# Designing a minibinder for odorant-binding protein 39

Our target is odorant-binding protein 39 from Bradysia, possibly just one domain of it. The site is a largely helical surface, mixing nonpolar patches with charged residues. Our binder has 78 residues in two helices.

Target sequence: MMKLICLILIVLTVERSYGLEDIEKILADCKTSEKVPDVEIMNFKNKVMSETKEAKCLTTCIMEKVELIKGNQINANGMMQLAKSMPNSNEKMLQSATEAVDECKPIKEADRCEYGFKVSKCLMDAAAKRQLSSIFA

Starting binder: MSRRRLIETLIQLIEDYETIQRLQQRIEELERRLEEARRRGGEEGRREARELEEELEEVAYQLAYNQFKFMIQIKALQ

Every structure here is computed, and every shift in binding is a prediction rather than a measurement. Residues belong to the binder unless assigned to the target.

## Mutant 1

Do R5I, E18R, I27D and Q67R cost us any binding? Yes, the predicted loss is large. No reliable pose emerges, so the cause is unclear, though isoleucine cannot keep R5's salt bridge to target D22.

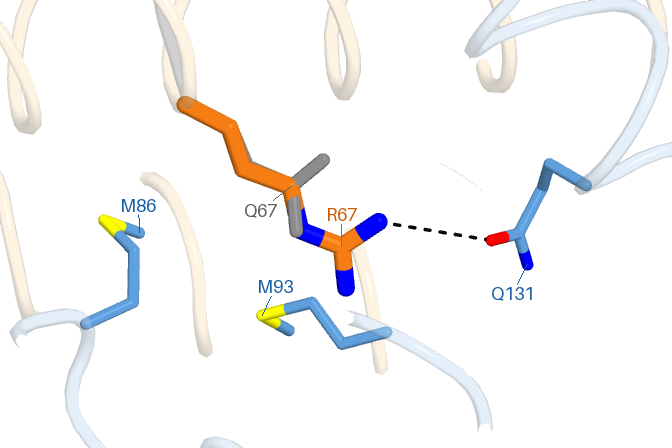
Q67R near target M86, M93 and Q131, with the old side chain gray, the new one orange and target residues blue. Each close-up shows one of several predicted models, with close polar atoms joined by dashes; the text counts only contacts that most of the models share.

## Mutant 2

How would binding shift with E53K, E57I and K69F? It would probably strengthen. On helix 2, F69 gives up lysine's hydrogen bond to the backbone of target F44 but lies against target I23, F44, K45 and K47. I57 extends its reach from target L132 to F136, which position 53 still touches. Covering more nonpolar surface plausibly helps, and we carry all three changes forward.

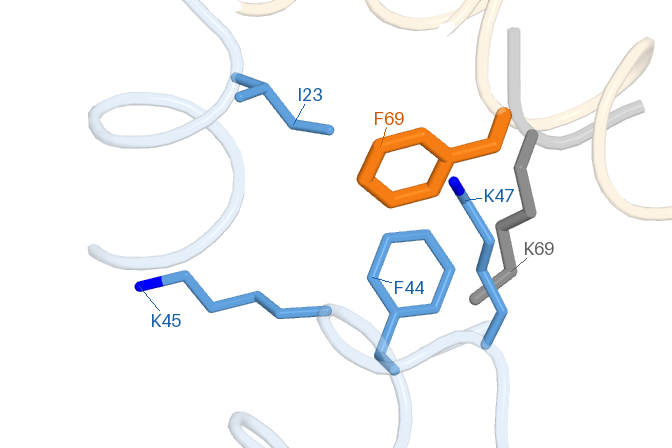
K69F with target I23, F44, K45 and K47.

## Mutant 3

Up, down or flat: binding after R5K, Y17I and A76V? Far down, by prediction. K5 fails to keep the salt bridge to target D22, and I17 leaves target P87 for M2. V76 adds a branched side chain beside target D22, where space may be tight.

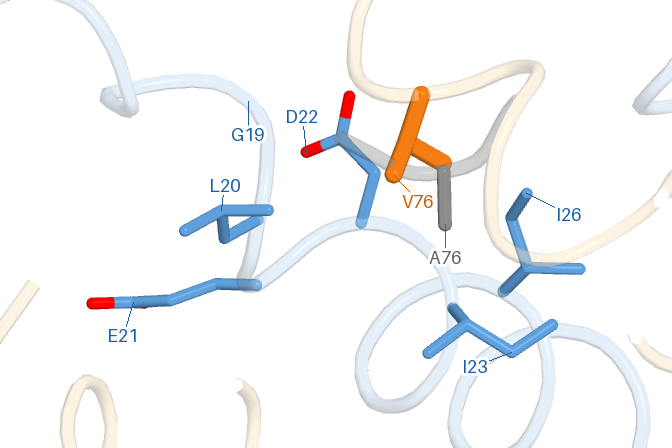
A76V with target G19, D22, I23 and I26.

## Mutant 4

Is there a price for T9R and A76N? Yes, modelled binding weakens. R9 gains a salt bridge to target D22, but polar N76 leaves target D22 and I26 for Q81, and I72 loses target I62. The binder seems to reseat itself, perhaps outweighing the new charge pair.

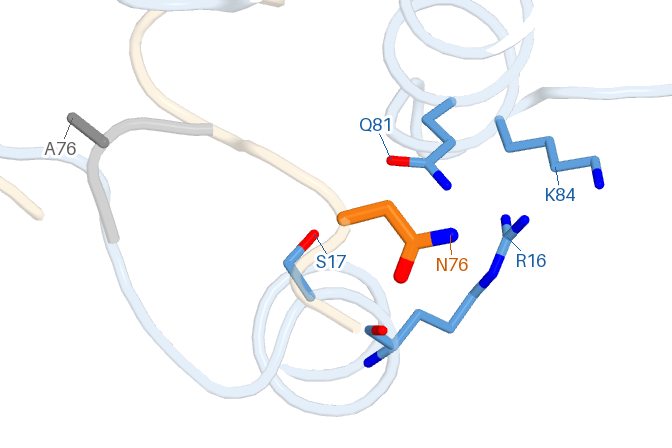
A76N with target R16, S17, Q81 and K84, the old binder laid onto the new pose.

## Mutant 5

What would R5E, Q24L and I74V do to binding? They would likely weaken it. On helix 1, E5 replaces the salt bridge to target D22 with a like charge, which should repel. The shorter V74 only grazes target S85, and L24 finds little to touch.

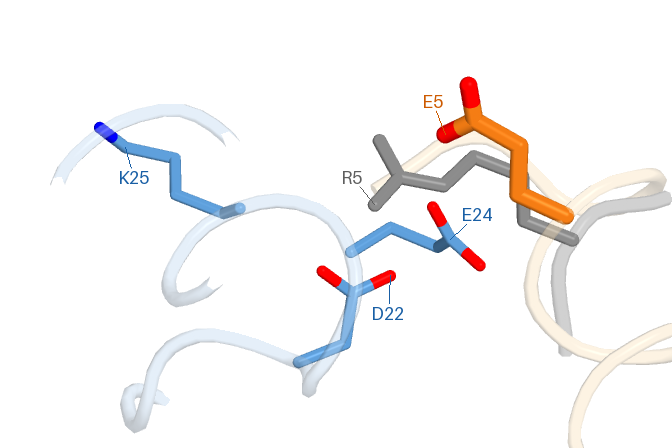
R5E with target D22, E24 and K25.

## Mutant 6

Up, down or flat after D16H, L34M and L77H? Predicted binding falls steeply. H16 hydrogen-bonds to target K47 but gives up aspartate's salt bridge, a possible cost. M34 still meets target I135, while H77, in the binder's tail, settles against target L20.

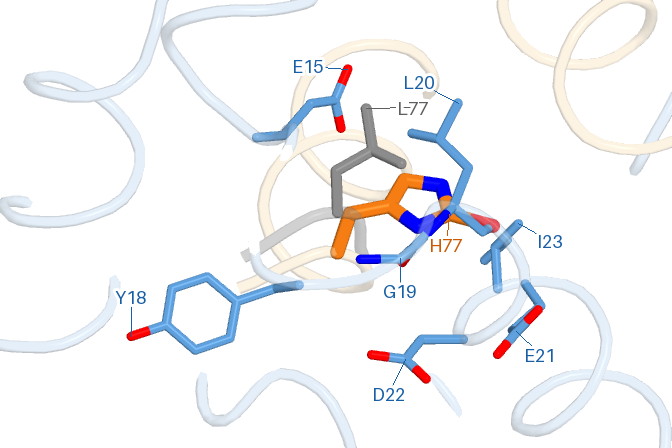
L77H with target L20, E21 and D22.

## Mutant 7

Do we lose anything with A60Y, F68V and K75I? Yes, a great deal of predicted binding, and the pose becomes uncertain. A60 sits against target A128 and L132, where tyrosine may not fit. The other changes remove a ring near target M63 and a salt bridge to target E67.

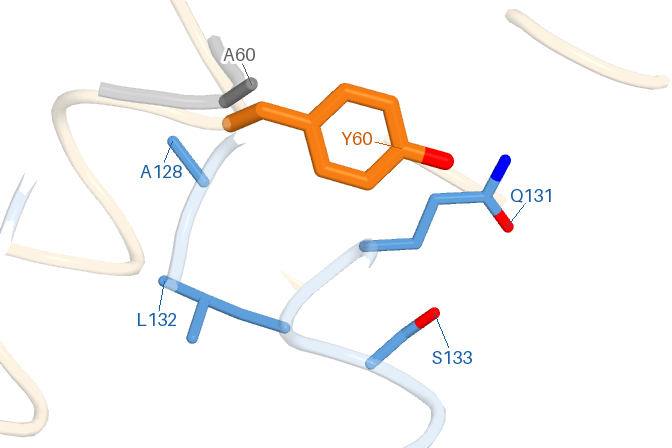
A60Y with target A128, Q131 and L132.

## Mutant 8

How would binding respond to E31L, A76L and L77F? It would probably weaken sharply. L76 touches more of target E21 to I26, and F77 meets target L20, but L31 loses glutamate's hydrogen bond to target S134. F69 also loses target I23, so added bulk may displace other contacts.

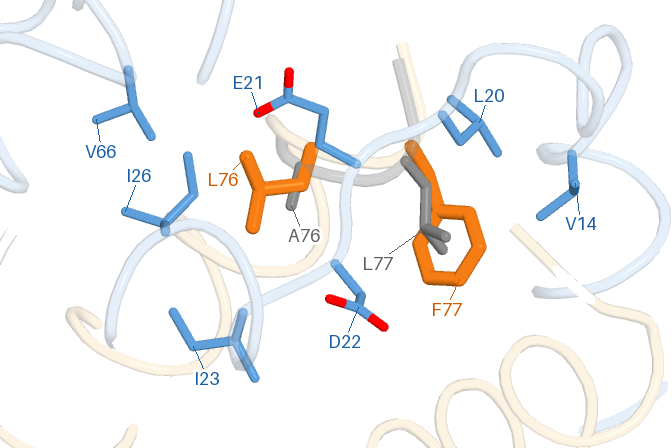
A76L and L77F with target L20, E21, D22, I23 and I26.

## Mutant 9

Which way does binding go after Y17H, L34M, L56H and A76K? Far down in the prediction, with no dependable pose. Y17, L56 and A76 rest on target P87, I135 and I26, respectively, nonpolar partners that may suit the more polar replacements poorly.

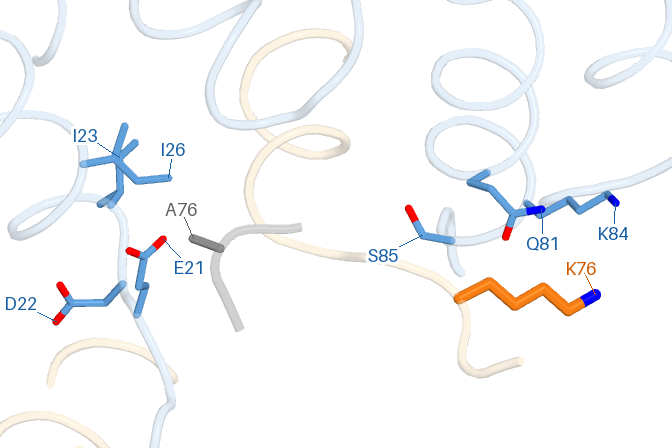
A76K with target D22, I23 and I26, the mutant laid onto the earlier design's pose.

## Mutant 10

Do R5Y, L56I, I74L and K75R cost us binding? Yes, heavily, as computed. R75 keeps the salt bridge to target E67 and adds hydrogen bonds, I56 gains target F136, and L74 moves to target M86. But Y5 has only a hydrogen bond to target D22 in place of the salt bridge, and A60 loses target A128. Local gains need not improve the whole.

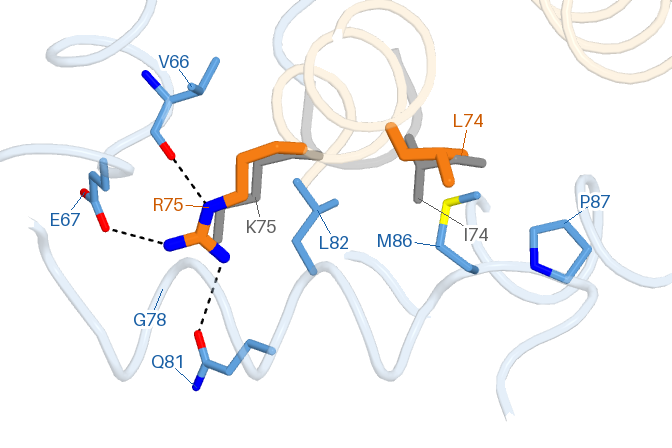
K75R and I74L with target V66, E67, Q81, L82 and M86.

## Mutant 11

How would binding shift with Y17M, E31D, K53E and Y61K? It would likely weaken. M17 keeps target P87, but the shorter D31 loses the hydrogen bond to target S134, K61 loses the one to target D125, and E53 leaves target F136. Any of these could contribute.

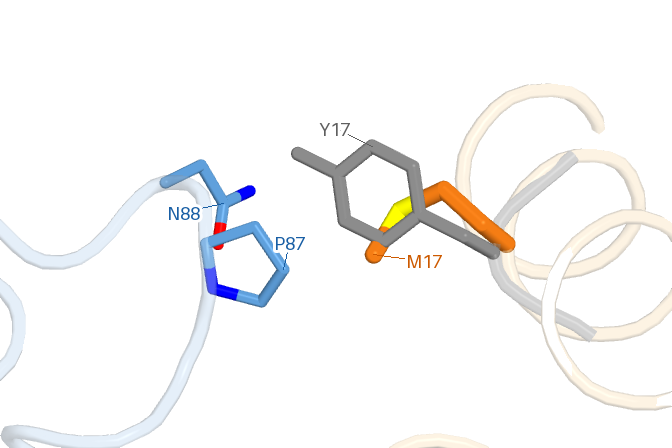
Y17M with target P87 and N88.

## Mutant 12

Up, down or flat after Q73W and A76E? Sharply down, by prediction. W73 keeps contact with target I23, but E76 brings a negative charge close to target D22, and R5's salt bridge to that residue disappears. Repulsion is a plausible cause.

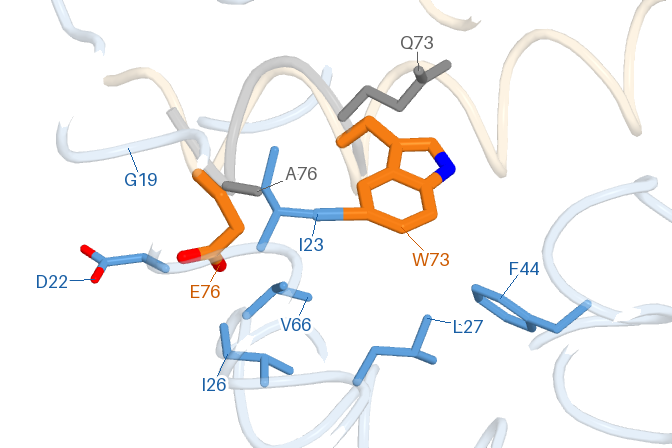
A76E and Q73W with target D22, I23, I26 and V66.

## Mutant 13

Do M1L and Y65K cost us anything? No, predicted binding gains. At the binder's N-terminus, L1 adds target L20 to its contact with target D22. K65 gives up tyrosine's contact with target M49, keeps target M124, and hydrogen-bonds to the backbone of target K47. Either change could be responsible, and both enter the best design so far.

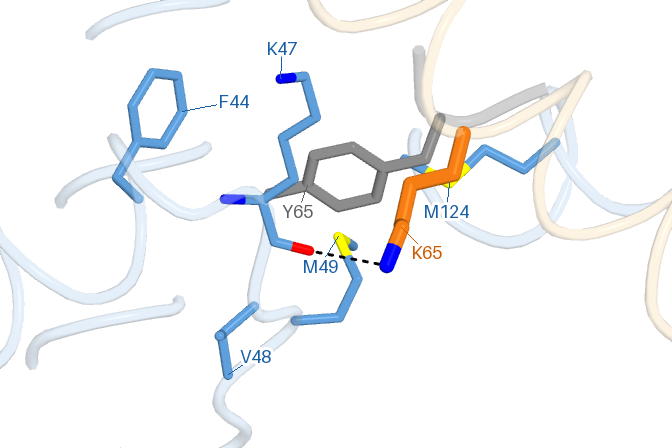
Y65K with target K47, M49 and M124.

## Mutant 14

What would Y61A and F68D do to binding? They would probably weaken it greatly, and no pose is trustworthy. Y61 hardly touches the target, whereas F68 nestles among target M63, L68, S120 and M124. Burying a charge in that mostly nonpolar spot is the likelier problem.

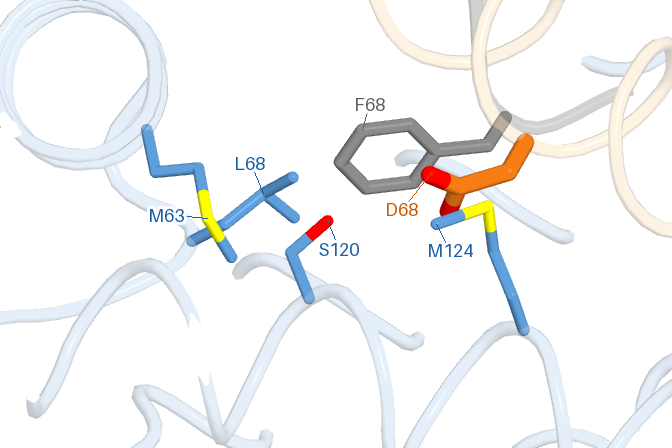
F68D with target M63, L68, S120 and M124.

## Mutant 15

Up, down or flat after I14Q, K75L and L77E? About flat, as modelled. L75 loses the salt bridge to target E67 but keeps target V66 and L82 and adds L68. Q14 lets go of target L7, and E77 of target V14. These lost contacts may be dispensable or offset; we keep none of the changes.

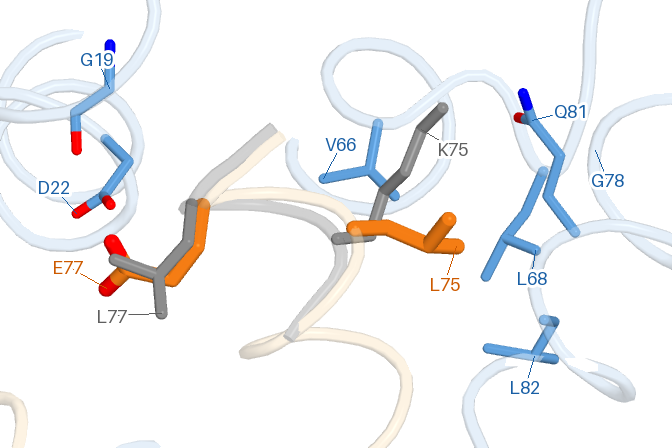
L77E and K75L with target D22, V66, L68 and L82.

## Mutant 16

Is binding lost with F68T, I72E, A76K and L77I? Yes, the predicted drop is large, and the pose is unresolved. The ring at 68 goes, and charges replace I72, which meets target I62 and V66, and A76, beside target I23. Those nonpolar surfaces probably accept charge poorly.

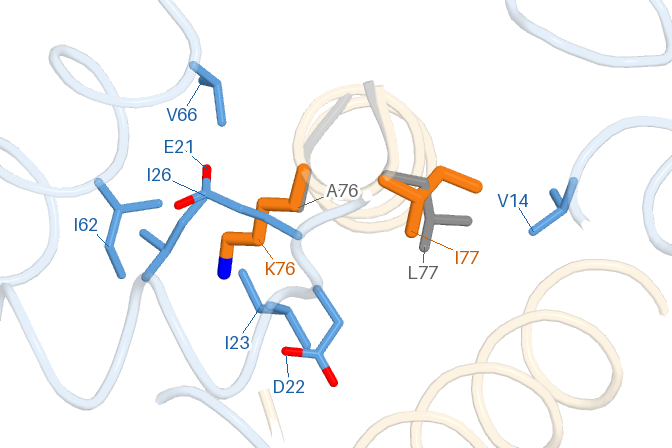
L77I and A76K with target V14, D22, I23 and V66, the mutant laid onto the earlier design's pose.

## Mutant 17

How would binding shift with R3P, Q25R, Y61K and I74N? It would probably strengthen. Where isoleucine only brushes target S85, N74 hydrogen-bonds to its side chain and backbone. P3 meets target V14 and Y18, where arginine had no lasting contact, and L1 gains backbone hydrogen bonds to target S17 and L20. R25 and K61 touch little, suggesting the gain lies at 3 or 74. We keep all four.

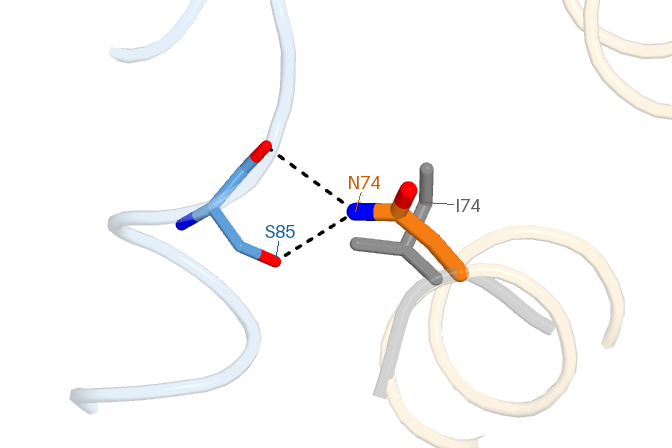
I74N with target S85.

## Mutant 18

Up, down or flat after Y17F, F69Y and N74I? Roughly flat, by prediction. F17 loses the hydrogen bond to target N88, Y69 loses target M49, and I74 loses the hydrogen bonds to target S85. Those bonds may matter little, or new contacts from L34, L56 and I57 to target F136 may compensate. The best design so far stands.

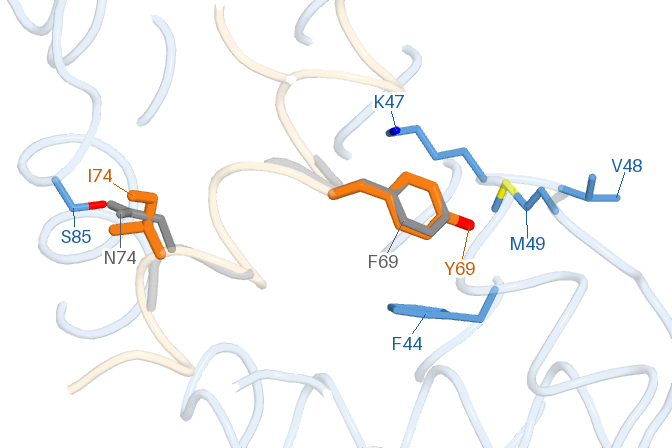
F69Y and N74I with target F44, K47, M49 and S85.

## What this target wants

Mutant 17 is the best overall, with a confidently modelled interface and predicted binding far better than the start. It carries M1L, R3P, Q25R, E53K, E57I, Y61K, Y65K, K69F and I74N.

Final binder: LSPRRLIETLIQLIEDYETIQRLQRRIEELERRLEEARRRGGEEGRREARELKEELIEVAKQLAKNQFFFMIQNKALQ

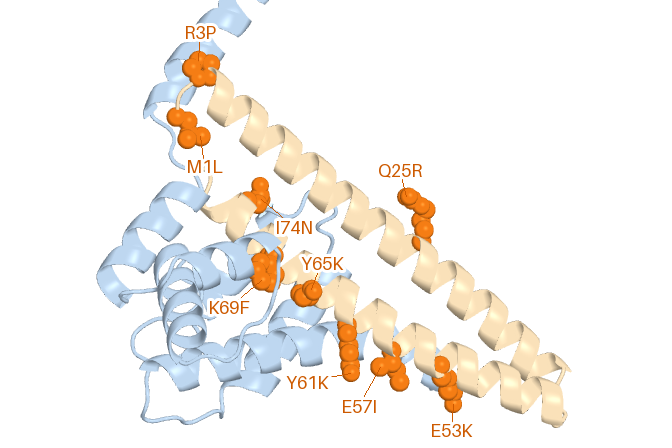
The final complex, with the target pale blue, the binder pale orange and side chains that differ from the start as orange spheres.

Since changes always come in groups, each preference is an inference. The predictions favor a nonpolar face on helix 2: L56 and I57 against target L132, small alanines at 60 and 64 by target A128, F68 between target M63 and M124, an aromatic at 69 against target F44, and F70, M71 and I72 across target M86, L82 and V66. Around that core, they favor L1 and P3 against the target's N-terminal region, D16 paired with target K47, an aromatic at 17 on target P87, and K65 reaching the backbone of target K47. Positions 74 and 75 appear to accept polar or nonpolar side chains.

The predictions argue against replacing F68, enlarging A76 or giving up R5, since every mutant that does so fares worse. They also discourage charges in the nonpolar core and acidic side chains at 5 or 76, close to target D22.